User: The target is a carrier domain-containing protein from Streptomyces: MKVSTQDQVAEVWRELLELDAVAVDQDFFELGGHSMLAVQVLYRLTEVTGVELALEDFFELGTIEEVAAELDRQRADRPAAELVFEGEL
The starting binder is an antibody Fv: VH: EVQLQESGPSLVKPSQTLSLTCSVTGDSVTSSSWSWIRKFPGNKLEYMGYIGRGGRTVYHPSLKSRISITRDTSKNQHYLQLSSVTTEDTATYYCANLVKGYWGEGTLVTVSA VL: DIVLTQSPATLSVTPGDSVSLSCRASQSLYFDLHWYQQKSHESPRLLIKYASILMSGIPSRFSGSGSGTDFTLSINSVETEDFGMYFCQQSYTRPLTFGGGTKLEIK

A model of the two together, with the target as the first chain:
Amino acid sequence: MKVSTQDQVAEVWRELLELDAVAVDQDFFELGGHSMLAVQVLYRLTEVTGVELALEDFFELGTIEEVAAELDRQRADRPAAELVFEGEL
Amino acid sequence: EVQLQESGPSLVKPSQTLSLTCSVTGDSVTSSSWSWIRKFPGNKLEYMGYIGRGGRTVYHPSLKSRISITRDTSKNQHYLQLSSVTTEDTATYYCANLVKGYWGEGTLVTVSA
Amino acid sequence: DIVLTQSPATLSVTPGDSVSLSCRASQSLYFDLHWYQQKSHESPRLLIKYASILMSGIPSRFSGSGSGTDFTLSINSVETEDFGMYFCQQSYTRPLTFGGGTKLEIK
Repeated sequence: MKVSTQDQVAEVWRELLELDAVAVDQDFFELGGHSMLAVQVLYRLTEVTGVELALEDFFELGTIEEVAAELDRQRADRPAAELVFEGEL
Repeated sequence: EVQLQESGPSLVKPSQTLSLTCSVTGDSVTSSSWSWIRKFPGNKLEYMGYIGRGGRTVYHPSLKSRISITRDTSKNQHYLQLSSVTTEDTATYYCANLVKGYWGEGTLVTVSA
Repeated sequence: DIVLTQSPATLSVTPGDSVSLSCRASQSLYFDLHWYQQKSHESPRLLIKYASILMSGIPSRFSGSGSGTDFTLSINSVETEDFGMYFCQQSYTRPLTFGGGTKLEIK
């Protein structure tokens, strides 16, 4: 079964914030997050999704749903040359 | 060059809503987050909240029941509304982009009967 | 909320003196502490980001140090243009908070 980007981000939140359940629209910092945890979240999200977000972007996005939407947007914006290279091999 | 300019009334009566406008030139209100900060008499600064690139707002918990930050992308402006004001809300109000380090000149708002 | 306590409240010096301004946090910020200057009738100006990173255009006589709960802004050889208010600010977690400020004034 393929997991959505939102489900991937939610799992990272639950793991690093040590929470059993999180609302996708609840702010990372309201859930007990802080800047050092945010760095760890970004590292994990890059591992899971292959997309690297800047720390300042993470702070402005702030929630699972906003981060997931931005990750999806950046995946969709990959250069056409990069996509062709992958498809031809 | 990015410039921020606050505007609005300098005198507001208790129990009314304080409404301020921040006009942004040289950058887009949708390209970054935009904050409101106030400075009380005695030089105490309070971060009030922001509106982010996607329109999400984050507010200081003590203000959450009274504050609203909105924007108008066609005018390149963002707005502060603070309801049910008292004399304790007398302060100089600044709009700012804390990430890029831009601050407006500030506008003094006095809450007085 | 994270409380930032600045000391002293007022520091009176002669131009040419070197000074240190203290900011202490109620919990560890790691390095997520910033310094602002606000001169009379001006907007705050960001001097130092993340405890020690000097912003572009800020004179090299300004420097920052510290981590965790104890932070210092240093001014080597104060100039007359340096008099004013200095605030620390944390962005480690929300809500963002400021210190009460230190007034740097001429003796």
Where do they meet?

Model: The site spans the target's loop residues Asp27, Gly33 and His34, the helical Ser35 and Met36, and an acid-rich stretch from Leu55 to Glu70. Numbering is sequential along each chain. All structures and outcomes here are computed, and none is measured. Each variant is compared with the reference, the best design so far.

User: What does lysine in place of light Arg94, in CDR-L3, do?

Model: It is predicted to strengthen binding. Lysine keeps arginine's salt bridge to the target's Asp27, hydrogen bond to the Phe59 backbone and packing on Phe29, and adds packing against Asp27 and Phe59. The slimmer cation may fit more snugly. This becomes the reference.

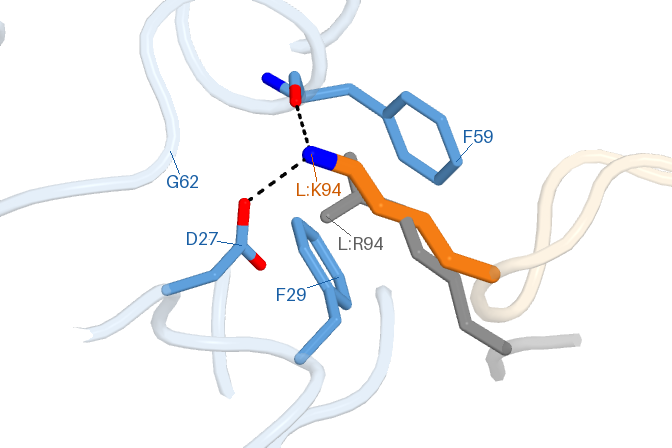
Lysine in place of light Arg94, with the old side chain gray, the new one orange, and target Asp27, Phe29 and Phe59 blue. Only one of the repeated predictions is pictured each time, with dashes for its possible hydrogen bonds; the text counts only contacts that most of the models share.

User: What about histidine in place of heavy Ser33, with lysine in place of heavy Gly54?

Model: The pair is predicted to be very harmful. Ser33 in CDR-H1 hydrogen-bonds to the target's Glu60, while Gly54 in CDR-H2 only grazes Glu66. The variant has no reliable pose, so crowding by either larger residue is just a guess.

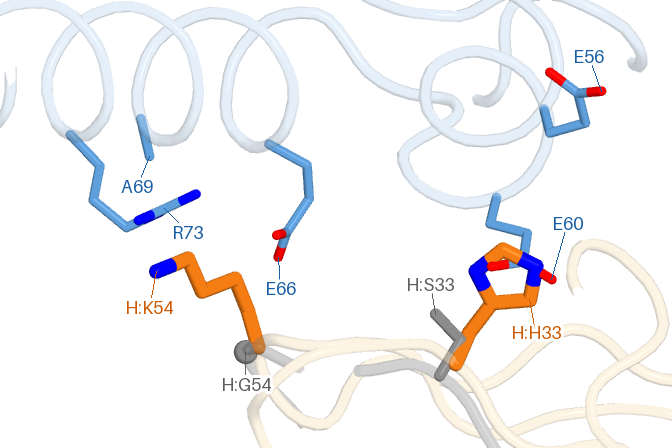
Histidine in place of heavy Ser33 and lysine in place of heavy Gly54, overlaid on the earlier pose near target Glu60 and Glu66.

User: And tyrosine in place of heavy Ser33, with phenylalanine in place of light Tyr50?

Model: Together they are predicted to be harmless, with no gain, so the reference stays. Tyr33 touches the target's Glu60 without serine's hydrogen bond, and heavy Val99 loses contact with Glu60. In CDR-L2, Phe50 still rests on target Leu55 but lacks the hydroxyl that bonded to Glu56. The contacts don't explain why these losses are tolerated.

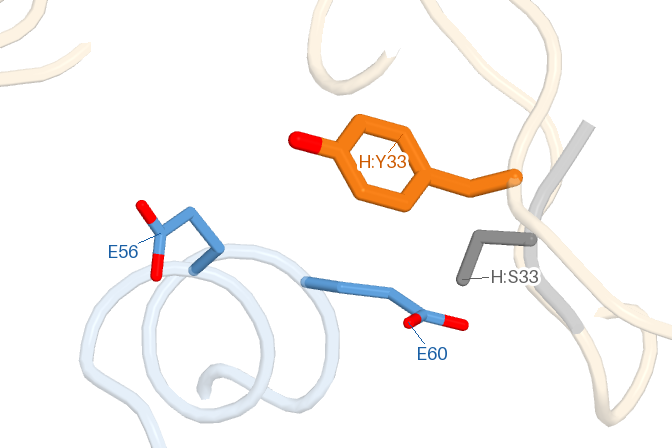
Tyrosine in place of heavy Ser33, with target Glu56 and Glu60.

User: How does histidine in place of heavy Tyr50 fare, with phenylalanine in place of light Tyr30?

Model: That variant is inferior by the score. His50 in CDR-H2 hydrogen-bonds to the side chain of target Glu60, where tyrosine reached its backbone, and adds packing on Phe59. Phe30 in CDR-L1 preserves the contact with target Met36. Despite some new packing nearby, heavy Ser33 lets go of Glu60 and heavy Arg53 loses its salt bridge to Glu70, which may account for the cost.

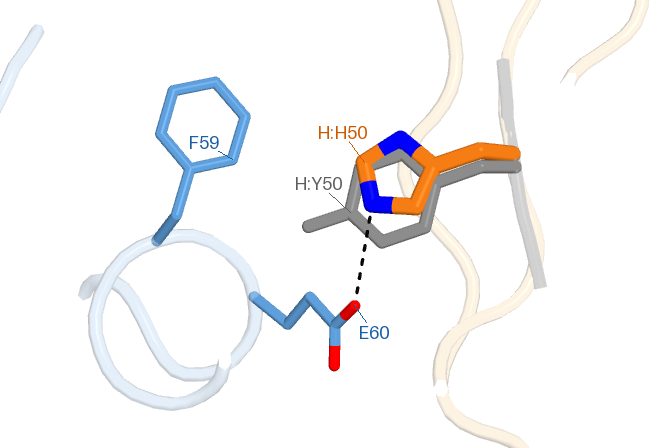
Histidine in place of heavy Tyr50 near target Phe59 and Glu60, with the old binder overlaid on the new pose.

User: What happens with leucine in place of light Tyr92?

Model: This edit is expected to reduce affinity. The CDR-L3 tyrosine hydrogen-bonds to the target's His34 and lies against His34 and Met36. Leucine retains the His34 packing and a backbone bond to Ser35, but loses the His34 bond and the Met36 contact, suggesting that the hydroxyl and the ring's reach are useful.

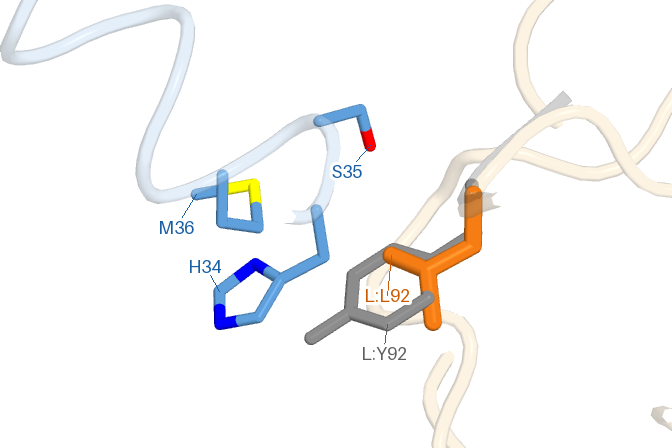
Leucine in place of light Tyr92, with target His34, Ser35 and Met36.

User: How about serine in place of heavy Gly52, with leucine in place of light Thr93?

Model: The pair is predicted to be helpful, and both edits enter the reference. Gly52 in CDR-H2 has no stable contact, whereas serine offers a hydroxyl to the target's Glu66. Leu93 exchanges threonine's hydrogen bond to the Gly33 backbone for packing on His34. Heavy Arg56 also gains a salt bridge to Glu66, and heavy Tyr50 a bond to the Phe59 backbone. Neither edit can be credited alone.

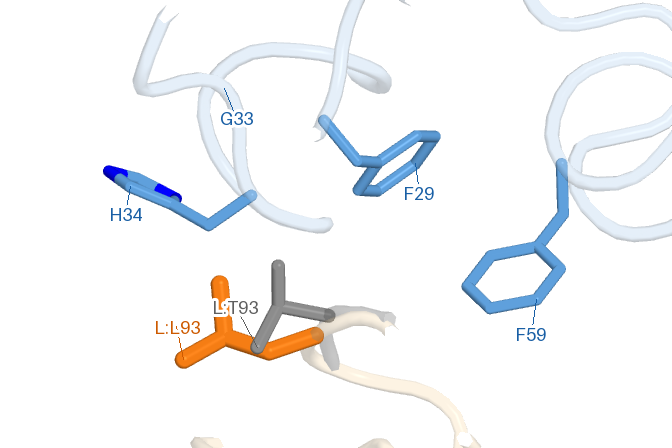
Leucine in place of light Thr93, with target Gly33 and His34.

User: What comes of isoleucine in place of heavy Val99, with tyrosine in place of light Phe31?

Model: They are predicted to weaken binding greatly. Ile99 in CDR-H3 touches the target's Glu56 and Glu60 just as valine does. Tyr31 in CDR-L1 loses phenylalanine's hold on Met36, and heavy Tyr50 loses its bond to the Phe59 backbone. The added hydroxyl may suit that greasy spot poorly, though isoleucine could contribute.

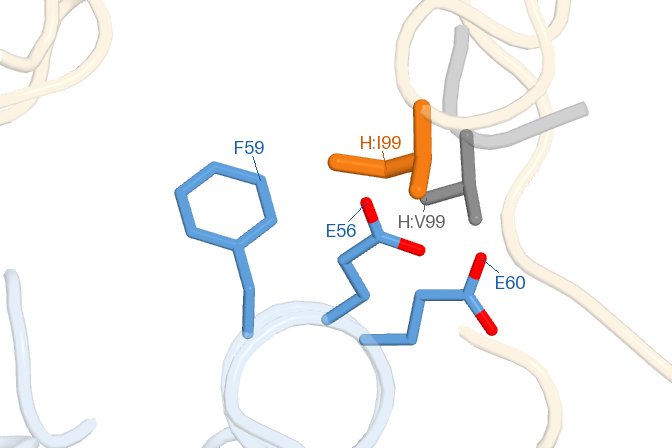
Isoleucine in place of heavy Val99 near target Glu56 and Glu60, with the old binder overlaid on the new pose.

User: And serine in place of heavy Val58, with glycine in place of light Tyr50?

Model: By the score this is far inferior, and no trustworthy pose emerges. Val58 only brushes the target's Asp27, but light Tyr50 covers Leu55 and bonds to Glu56. Since the earlier variant with phenylalanine there holds level, losing the ring is a plausible cause, although the serine may matter too.

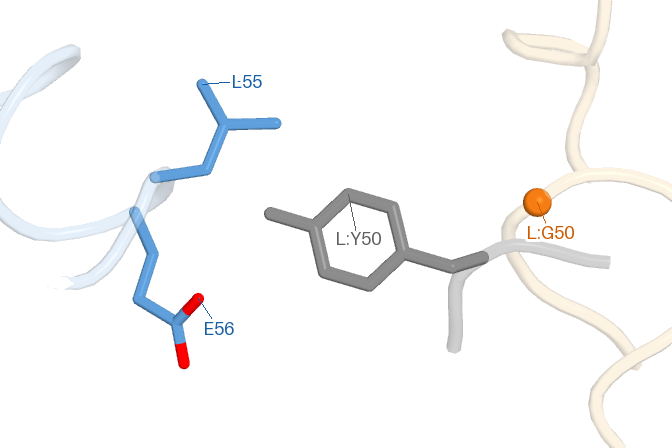
Glycine in place of light Tyr50, with target Leu55 and Glu56.

User: What does tryptophan in place of light Leu96 do?

Model: It is expected to reduce affinity sharply. Leu96 in CDR-L3 makes a hydrophobic contact with the target's Phe59. With tryptophan the complex cannot be placed confidently, perhaps because the double ring overfills the space.

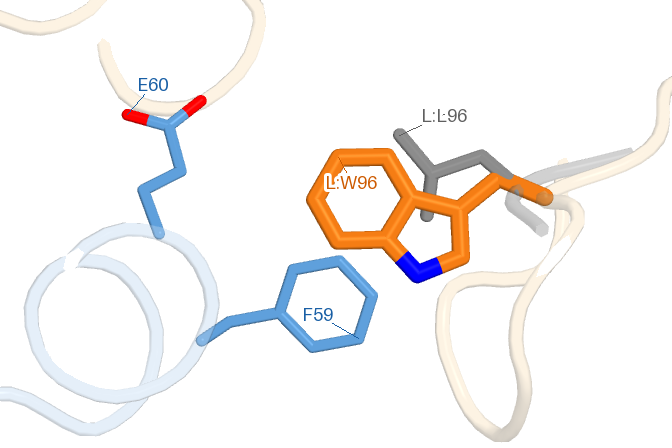
Tryptophan in place of light Leu96, overlaid on the earlier pose near target Phe59 and Glu60.

User: What about histidine in place of heavy Tyr50, with isoleucine in place of light Tyr92?

Model: The combination is predicted to be very harmful and yields no dependable pose. It removes the heavy tyrosine that bonds to the backbone of target Phe59 and Glu60, and the light one that spans His34 to Met36. Disturbing both patches at once may be too much.

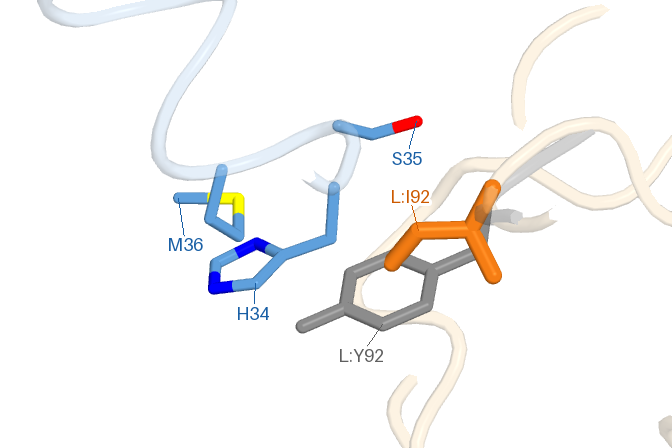
Isoleucine in place of light Tyr92, overlaid on the earlier pose near target His34, Ser35 and Met36.

User: And tyrosine in place of light Phe31, with threonine in place of light Ser91?

Model: These are predicted to weaken binding severely. Ser91 in CDR-L3 bonds through its backbone to the target's Ser35 and touches Phe59, while the branched threonine hardly reaches either. Tyr31 again loses Met36, and heavy Tyr50 again loses its Phe59 bond. The repetition casts suspicion on Tyr31 without isolating it.

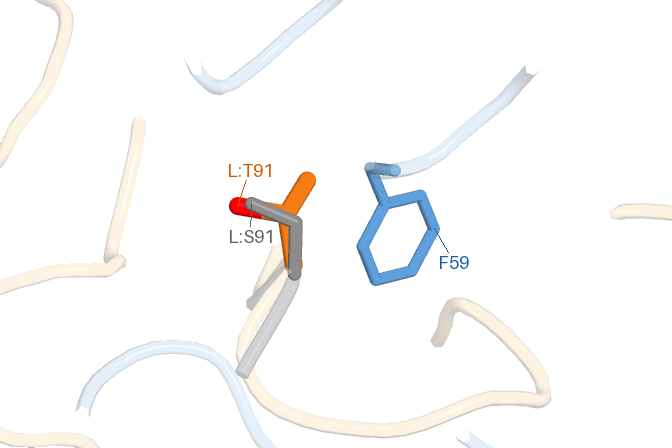
Threonine in place of light Ser91, with target Phe59.

User: How does phenylalanine in place of light Lys94 fare?

Model: It is far inferior by the score, with the pose left uncertain. Phenylalanine might seem a match for the target's Phe29 and Phe59, but it can form neither lysine's salt bridge to Asp27 nor its side-chain hydrogen bond. With arginine also making both, this position appears to need a positive charge.

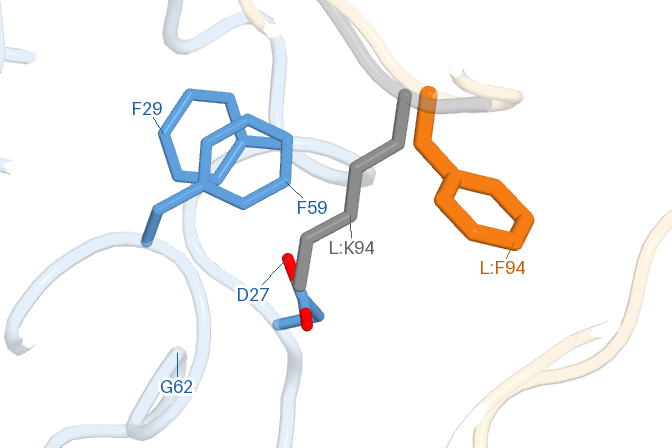
Phenylalanine in place of light Lys94, overlaid on the earlier pose near target Asp27, Phe29 and Phe59.

User: What happens with asparagine in place of heavy Val99, and threonine in place of light Asp32?

Model: The pair is expected to enhance affinity greatly and becomes the reference. Valine merely leans on the target's Glu56 and Glu60, whereas asparagine hydrogen-bonds to Asp57, Glu60 and the Glu56 backbone. Thr32 in CDR-L1 gives up aspartate's bond to Ser35 but stays against it, and removes a negative charge facing an acidic target. Light Tyr50 also gains a bond to the Glu56 backbone. Either edit, or both, could supply the gain.

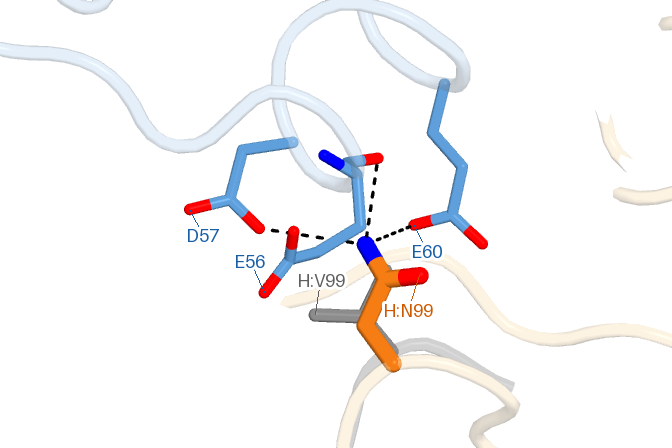
Asparagine in place of heavy Val99, with target Glu56, Asp57 and Glu60.

User: What about valine in place of light Tyr92?

Model: Valine is predicted to be very harmful. Of tyrosine's contacts with target His34, Ser35 and Met36, only a backbone bond to Ser35 survives, and light Ser91 loses its own bond to Ser35. Light Tyr30 picks up His34 and light Thr32 bonds to Ser35, apparently without making up for the short side chain.

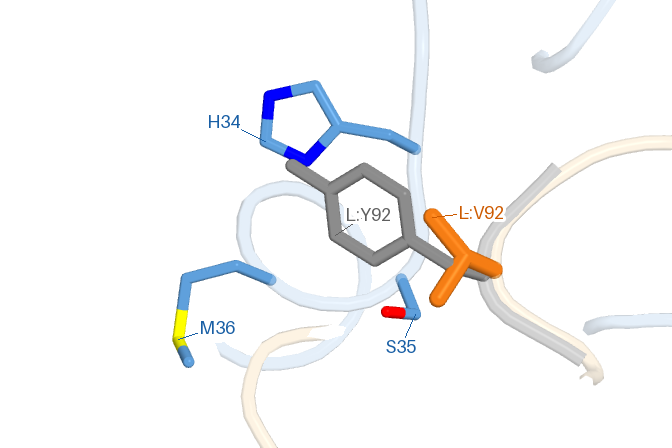
Valine in place of light Tyr92, with target His34, Ser35 and Met36.

User: And arginine in place of light Tyr92?

Model: Arginine is predicted to weaken binding greatly. It retains packing on the target's His34 and backbone bonding to Ser35, but loses the His34 hydrogen bond and the packing on Ser35 and Met36. Its charge finds no salt bridge, and length alone seems no substitute for the ring.

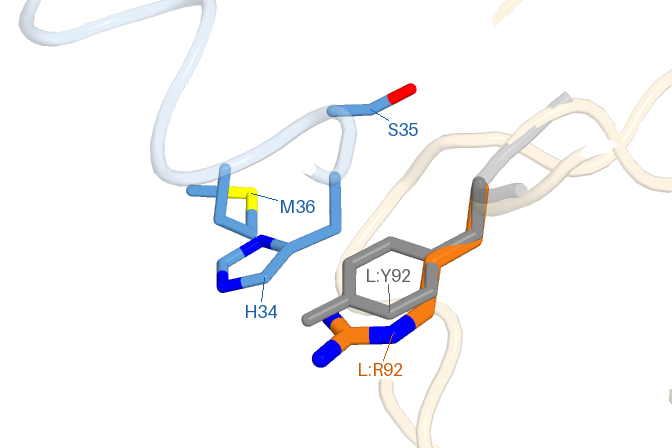
Arginine in place of light Tyr92, with target His34, Ser35 and Met36.

User: How does leucine in place of light Tyr92 fare in this reference?

Model: It is again inferior by the score, though less drastically than valine or arginine. Leucine touches the target's His34 but loses the hydrogen bond to it and the packing on Ser35 and Met36, and light Thr32 slips off Ser35. Its contacts resemble arginine's, so they don't explain the milder cost.

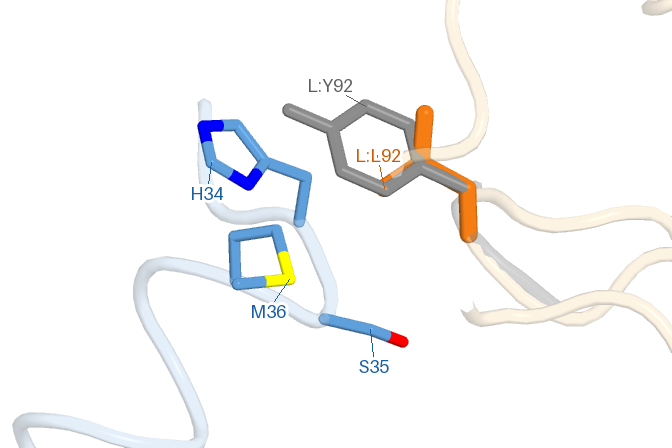
Leucine in place of light Tyr92, with target His34, Ser35 and Met36.

User: Which design is best overall?

Model: The reference with heavy Ser52 and Asn99 and light Thr32, Leu93 and Lys94 has a confidently modelled interface and is predicted to bind far more strongly than the start.
Its sequence is: VH: EVQLQESGPSLVKPSQTLSLTCSVTGDSVTSSSWSWIRKFPGNKLEYMGYISRGGRTVYHPSLKSRISITRDTSKNQHYLQLSSVTTEDTATYYCANLNKGYWGEGTLVTVSA VL: DIVLTQSPATLSVTPGDSVSLSCRASQSLYFTLHWYQQKSHESPRLLIKYASILMSGIPSRFSGSGSGTDFTLSINSVETEDFGMYFCQQSYLKPLTFGGGTKLEIK

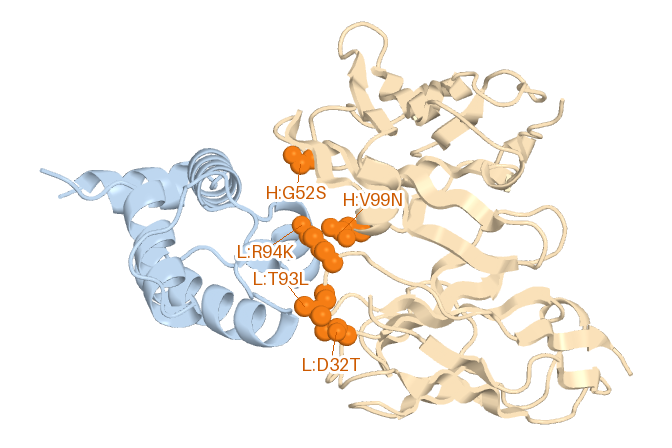
The final complex, with the target pale blue, the binder pale orange and the side chains that differ from the start as orange spheres.

User: What does this target want from a binder?

Model: The predictions favor hydrogen-bond donors and well-placed positive charges facing its acids. Light 94 suits a cation, preferably lysine, beside target Asp27. Heavy Arg56 pairs with Asp27 and Glu66, heavy Arg53 with Glu70, and light Lys49 with Glu56. Heavy Asn99 and Ser52 add polar contacts, though their gains come together with light Thr32 and Leu93 respectively.

They also favor aromatic rings: tyrosine at light 92 across target His34 to Met36, phenylalanine at light 31 on Met36, a ring at light 50 over Leu55, and tyrosine at heavy 50 beside Glu60. Near target Phe59, light Ser91 and Leu96 look best left at their present size.

The clearest things to avoid are leucine, valine or arginine at light 92, phenylalanine at light 94 and tryptophan at light 96. Tyrosine at light 31, glycine at light 50 and histidine at heavy 50 are also disfavored, on the weaker evidence of paired edits.